# Fitting a minibinder to a TetR family surface

How can a small helical protein cover greasy side chains while accommodating the charges beside them? This was the problem posed by a TetR family transcriptional regulator from the Acinetobacter calcoaceticus/baumannii complex, whose site mixed aromatic, aliphatic, acidic and basic residues across helices and a loop.

Target sequence: MGPPLKYFGNKDGLFTAICDYRREMFFKDICIAFQPEQTSLKDYLIQTLIRFYKHIIQPEHIAFLRLVIEQTQCNATLSQYLYEKCALDVQNTIAQALLISHQSGEITCTSPDHSSLMYFGILRDIEWRMIMGMPLPPNETEVIDYINYCVDIFLKGHHKV

Starting minibinder, 80 residues: LEEEEQEARKAIQNARSLLKNGNATAEELEKAIDLVGRTGRRVQEKADDDDDDEDDPALKAIVRVAEEIYTLDLERRLNQ

Modelled complex:
């Protein structure tokens, strides 16, 4: 009998495989590396949130988040795993874009990690409403307007000094 | 290989067949999870390559079915 396989030795390993699959799809859909020669930072930040919005409104994403919430009630190892493998990778993608733009002098960003957390918090209310089954998904046009509003304020907070 | 993909598709079909008789019971969901987990173990052991595990189409199909079963079980428990 060999050692347990990475994903498929028991129920906990199987659930970890589900999380890895969803993390891969989430990252692939949302996180594209910033290339300043191809797009402005403003457009990059807006488009990234639009991709994030389109991913989080999918019924399968919401169903998965509800499943994770329930599973973390009895599995602290899972909570740490999701933070290390999912949240940090997404946070680092935006933090790197902010660092690049800070180093080029286009913005002032003294803490790219904190700014990235703030940035991804922009859609947290919408995601929360979806998880909680609150009435009616937001109108897409209204969400895009909200994204533009938030990114404008976010960038004003990072203007050159 | 095609053999691993055929095993995954059969396991998926069997798991879905177990679940199609109306609302799934706790016993049916447990059997479906066990079937999918055993199938995933067999498929992964035959693949032998750690990097290929994450990109193996048969393993991805097994994982998607497992997620469906976990989702149905949560729905069952929330409905009582």
């Amino acid at each position: 009998m060999g050692p347990p396989l990475k994903y498929f030795g028991n129920k906990d390993g199987l659930f970890t495989a589900i999380c890895d699959y969803r993390r891969e799809m989430f990252f692939k859909d949302i996180c594209i590396a910033f290339q300043p020669e191809q797009t402005s930072l403003k457009d990059y930040l807006i488009q990234t949130l639009i991709r994030f919005y389109k991913h989080i409104i999918q019924p399968e994403h919401i169903a998965f988040l509800r499943l994770v919430i329930e599973q973390t009630q009895c599995n602290a190892t899972l909570s740490q795993y999701l933070y290390e493998k999912c949240a940090l990778d997404v946070q680092n993608t935006i933090a790197q874009a902010l660092l690049i733009s800070h180093q080029s002098g286009e913005i002032t960003c003294t803490s790219p990690d904190h700014s990235s957390l703030m940035y991804f918090g922009i859609l947290r209310d919408i995601e929360w409403r979806m998880i909680m089954g609150m009435p009616l998904p937001p109108n897409e046009t209204e969400v895009i307007d909200y994204i533009n509003y938030c990114v404008d304020i976010f960038l004003k907070g990072h203007h050159k000094v | 290989l095609e053999e691993e993909e055929q095993e995954a598709r059969k396991a998926i079909q069997n798991a879905r067949s177990l679940l199609k008789n109306g609302n799934a019971t706790a016993e049916e969901l447990e059997k479906a999870i066990d079937l999918v987990g055993r199938t995933g173990r067999r498929v992964q052991e035959k693949a032998d390559d750690d990097d290929d595990d994450e990109d193996d189409p048969a393993l991805k199909a097994i994982v998607r079915v497992a997620e469906e079963i976990y989702t149905l079980d949560l729905e069952r428990r929330l409905n009582q």

All structures and binding outcomes were estimated by computation, and none was measured. Each mutant was built on the running best, and swaps always refer to binder residues.

## 1. L59I

With L59I, predicted affinity was maintained. Both side chains rested against target F8 from the binder's third helix, so moving the branch point apparently mattered little. Leucine stayed.

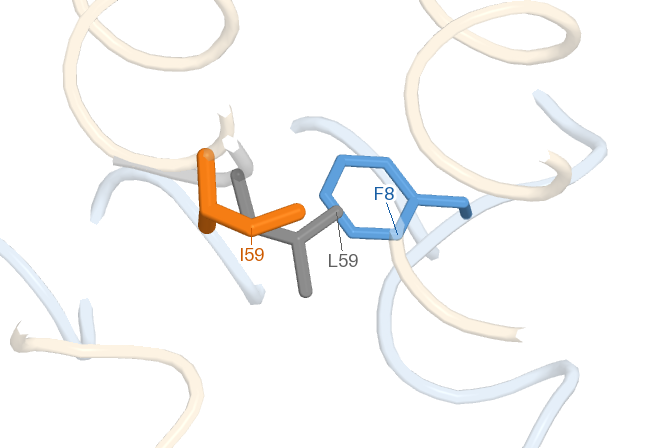
L59I beside target F8, with the old side chain gray, the new one orange and target residues blue. Dashes in these pictures mark polar contacts in a single prediction; the discussion ignores those that don't recur across predictions.

## 2. E54Q/V63I/R64L

For E54Q/V63I/R64L, the predicted outcome was a gain of affinity. Binder R64 had hydrogen-bonded to target Y21 but sat near the like charge of target R22. Leucine gave up that bond and still lay against Y21, plausibly relieving repulsion. Binder I63 brought extra bulk to the same target partners as valine: F8, A17, I18 and Y21. In a binder loop, Q54 grazed target E24. No swap could be credited separately, and all three entered the running best.

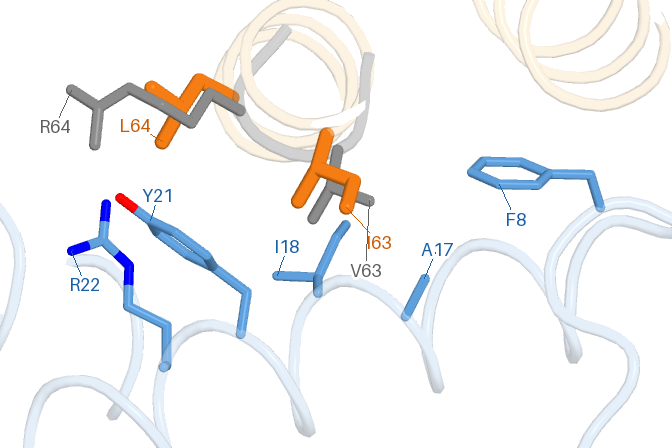
V63I and R64L with target F8, A17, I18, Y21 and R22.

## 3. G37A

Computationally, the binder carrying G37A bound comparably to the running best. Glycine, on the second helix, had only brushed target F8 and L14. Alanine met target G9, N10 and L14, and its backbone hydrogen-bonded to that of G9. The added contacts brought no evident benefit, and the swap was set aside.

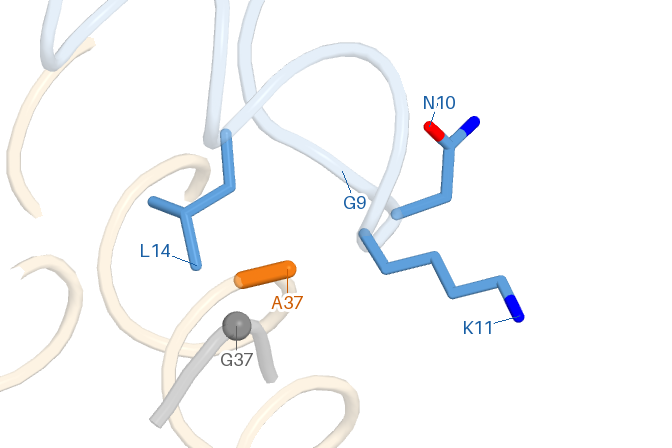
G37A with target G9, N10, K11 and L14.

## 4. I33V/Q44D/K60R/L64F

With I33V/Q44D/K60R/L64F, predicted affinity worsened sharply. No reliable complex emerged, and the mutant was dropped. Binder I33 had touched target K11 and L14, binder Q44 had met target F8, and binder K60 and L64 had contacted target Y21. A carboxylate beside F8 or crowding near Y21 might have been responsible.

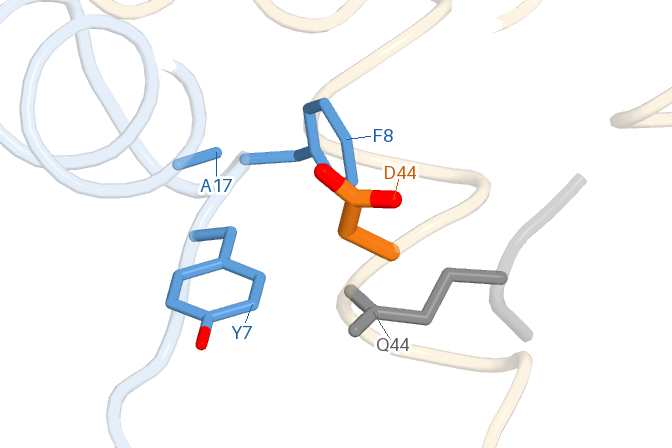
Q44D overlaid on the earlier pose, with target Y7, F8 and A17.

## 5. D53E/A66G/E67L/Y70F

For D53E/A66G/E67L/Y70F, the prediction was a large loss of affinity. The mutant could not be placed confidently and was discarded. E67L removed the charge that had paired with target R22, Y70F removed a hydroxyl where tyrosine had bonded to the target K11 backbone, and A66G took a methyl group away from target L14 and I18. Binder D53 had lacked a steady partner. The lost polar groups were plausible, unproven causes.

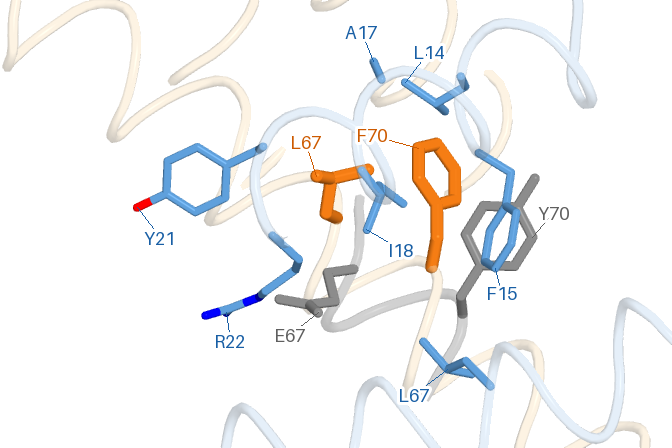
Y70F and E67L overlaid on the earlier pose, with target F15, I18, R22 and L67.

## 6. D34N/G37A/A66G/E67Q

In the model, D34N/G37A/A66G/E67Q bound more favorably than the running best, which it replaced. Binder Q67 stayed against target I18, exchanged the salt bridge to target R22 for a hydrogen bond, and also bonded to the target E60 backbone. An amide can both donate and accept hydrogen bonds, which may have suited this spot.

Binder A37 repeated its contacts from mutant 3, N34 grazed target N10 and K11, and binder G66 largely lost contact with target L14 and I18. Elsewhere, binder V36 reached target L14 and binder R41 bonded to the target Y7 backbone. Since G37A alone had been neutral, the gain probably required some of its companions.

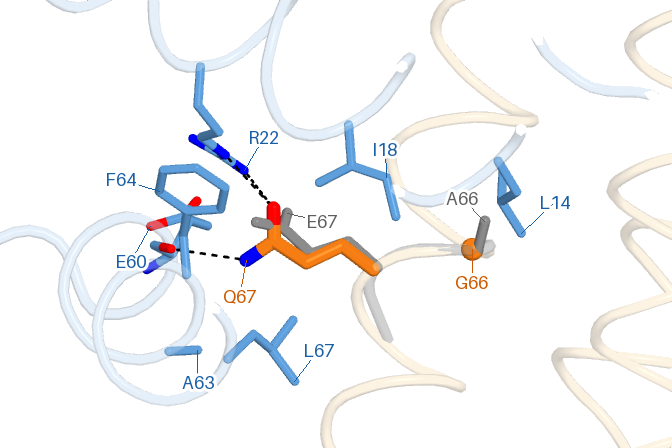
E67Q and A66G with target L14, I18, R22 and E60.

## 7. L74Q

With L74Q, predicted affinity fell steeply. No dependable binding geometry remained, so leucine was retained. It had lain against target R66, L67 and E70. Even charged residues offer nonpolar carbon stems, and a polar amide probably covered this patch poorly.

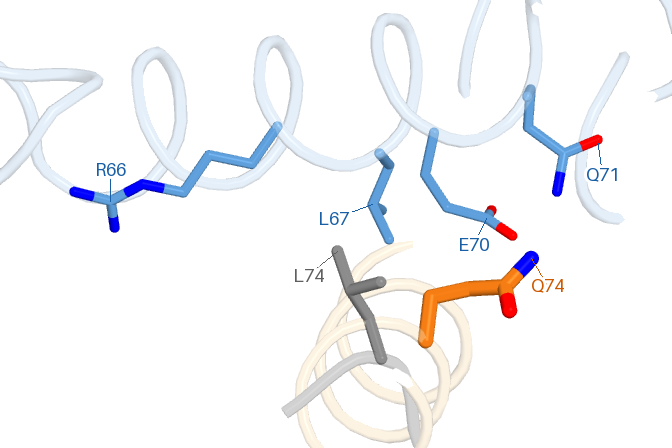
L74Q overlaid on the earlier pose, with target R66, L67, E70 and Q71.

## 8. A37K/D50E/Q54R

For A37K/D50E/Q54R, the computed outcome was a severe loss of affinity. The mutant gave no trustworthy complex and was rejected. Binder loop residues D50 and Q54 had made no lasting contact, so suspicion fell on the long lysine, placed where alanine had fitted closely against target G9, N10 and L14.

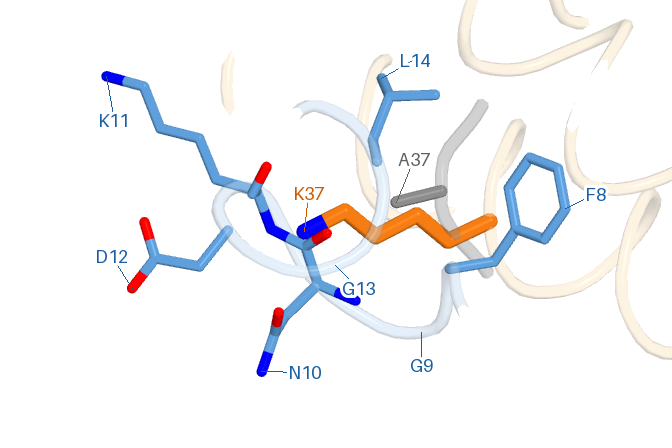
A37K overlaid on the earlier pose, with target G9, N10, K11 and L14.

## 9. A37E/R38Q/R41E/Q54H

Computationally, A37E/R38Q/R41E/Q54H bound far less favorably than the running best. Its placement was uncertain, and it was not kept. Binder position 37 again received a larger, charged residue. The charge was also reversed at binder R41, which had lain across target F8 and G9 and bonded to the Y7 backbone. Either change could have disturbed the fit to the target loop, whereas binder R38 and Q54 had made little or no contact.

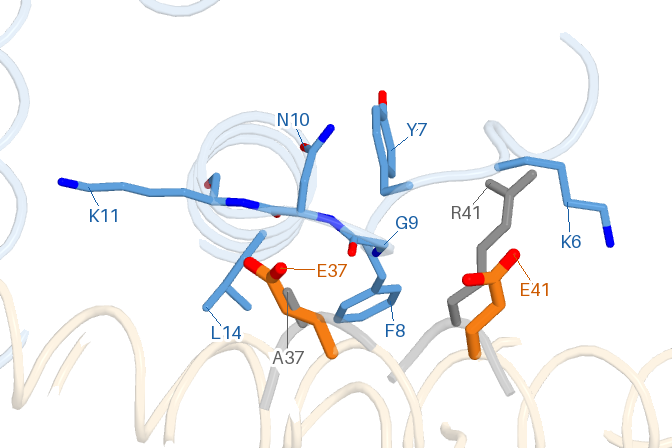
A37E and R41E overlaid on the earlier pose, with target Y7, F8, G9 and L14.

## 10. D50N/L64Y/L74N/R77I

With D50N/L64Y/L74N/R77I, expected affinity worsened greatly. No convincing complex formed, and the running best stood. L74N made another polar replacement beside target L67, R77I removed a salt bridge to target E70, and L64Y put a bulky ring near target Y21. Any of these might have hurt, while D50N altered no steady contact.

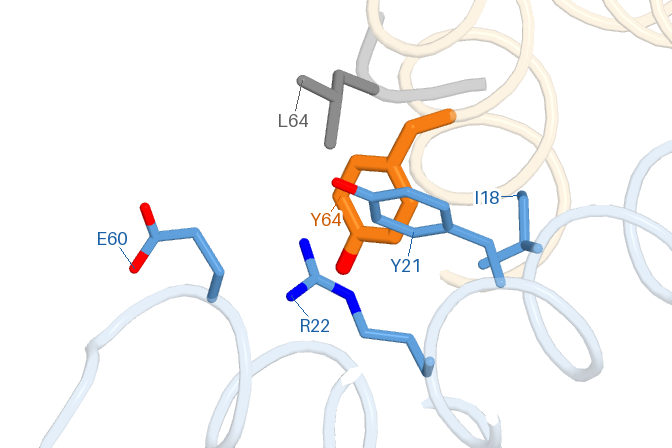
L64Y overlaid on the earlier pose, with target I18, Y21, R22 and E60.

## 11. Y70F/T71I/L74H

For Y70F/T71I/L74H, the predicted outcome was a loss of affinity. Binder F70 kept tyrosine's packing but lost its bond to the target K11 backbone. Binder I71 reached target F64, and binder H74 hydrogen-bonded to target E70 while remaining against R66 and L67. Binder N34 and Q67 gained contacts with target K11 and R22, respectively, but the bonds to the target Y7 and E60 backbones disappeared. The losses apparently outweighed the gains, and the swaps were dropped.

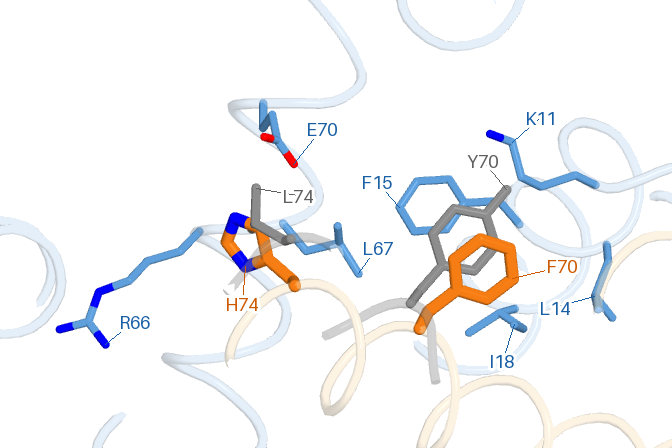
Y70F and L74H with target K11, F15, I18, R66, L67 and E70.

## 12. Y70F

In the model, Y70F bound much less favorably than the running best. It yielded no reliable pose, so tyrosine stayed. Its ring had nestled among target K11, L14, F15, I18 and L67, and only the hydroxyl was removed, implicating the bond to the K11 backbone. Mutant 11 had held a pose without that bond, so its other swaps may have partly compensated.

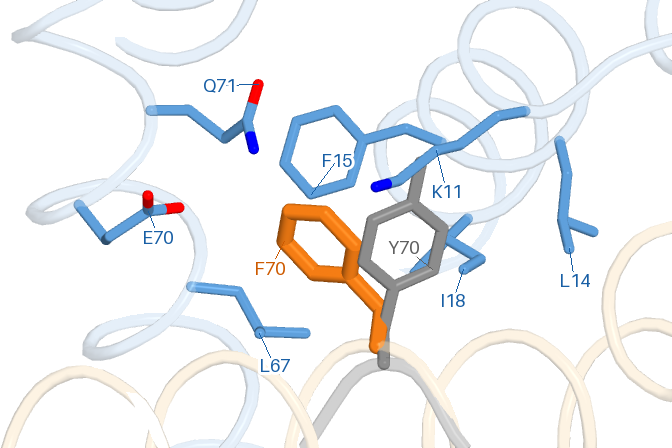
Y70F overlaid on the earlier pose, with target K11, L14, F15, I18 and L67.

## 13. A37S/G40R/D49Q/L59R

With A37S/G40R/D49Q/L59R, predicted affinity dropped heavily. The mutant lacked a credible complex and was discarded. Binder G40 had skimmed target F8 and binder L59 had pressed against it, so the arginines probably brought too much bulk and charge to that ring. Serine's effect could not be separated, and binder D49 had no regular partner.

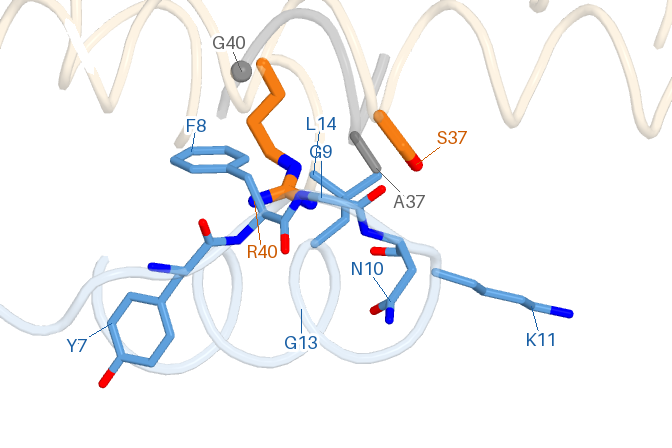
A37S and G40R overlaid on the earlier pose, with target Y7, F8, G9 and L14.

## 14. E30K/R38L/L64F

For E30K/R38L/L64F, the prediction was a large loss of affinity. No arrangement was convincing, and nothing was carried forward. E30K replaced a salt bridge to target K11 with potential repulsion, while binder R38 had scarcely met target G9. Every mutant with an aromatic at binder position 64 had fared badly, suggesting crowding near target Y21, although other swaps always accompanied it.

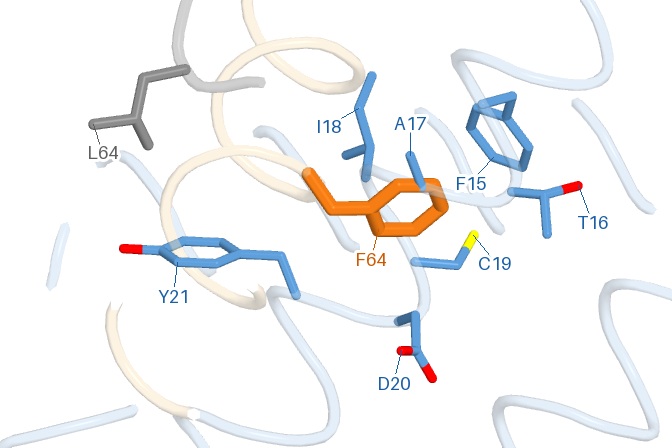
L64F overlaid on the earlier pose, with target A17, I18, D20 and Y21.

## 15. D73Q

Computationally, D73Q bound more favorably than the running best and was kept. Aspartate had made no steady contact, whereas the longer, neutral glutamine hydrogen-bonded to target K11. Reach seemed to matter more here than opposite charge, and the gain came despite binder V36 losing contact with target L14.

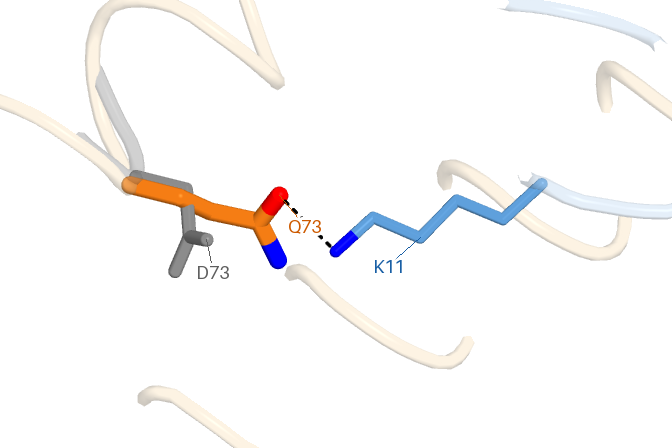
D73Q with target K11.

## What the target wanted

The overall best carried D34N/G37A/E54Q/V63I/R64L/A66G/E67Q/D73Q. It was predicted to bind far better than the start, with a confidently modelled interface in which binder Q54 also touched target Y21 and bonded to the target D20 backbone.

Final sequence: LEEEEQEARKAIQNARSLLKNGNATAEELEKAINLVARTGRRVQEKADDDDDDQDDPALKAIILVGQEIYTLQLERRLNQ

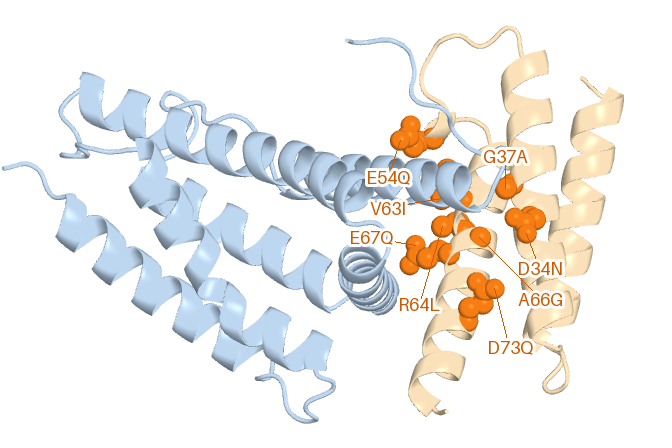
The final complex, with the target pale blue, the binder pale orange and side chains differing from the start as orange spheres.

The predictions favored aliphatic side chains along the binder's third helix: leucine or isoleucine at 59 against target F8, I63 and L64 against target Y21, and L74 against target L67. They also favored well-placed hydrogen bonds, from binder Y70 and Q73 to target K11 and from binder Q67 to target R22 and the E60 backbone. On the second helix, the preferred designs stayed small at 37 and 40 and kept R41 and Q44 against target F8. Salt bridges joined binder E30 to target K11 and binder R77 to target E70.

The clearest predicted liabilities, each isolated by a single swap, were losing the binder's Y70 hydroxyl and replacing its L74 with a polar amide. Combined swaps argued more tentatively against long charged residues at 37, aromatics at 64, new charges around target F8, and breaking the flanking salt bridges.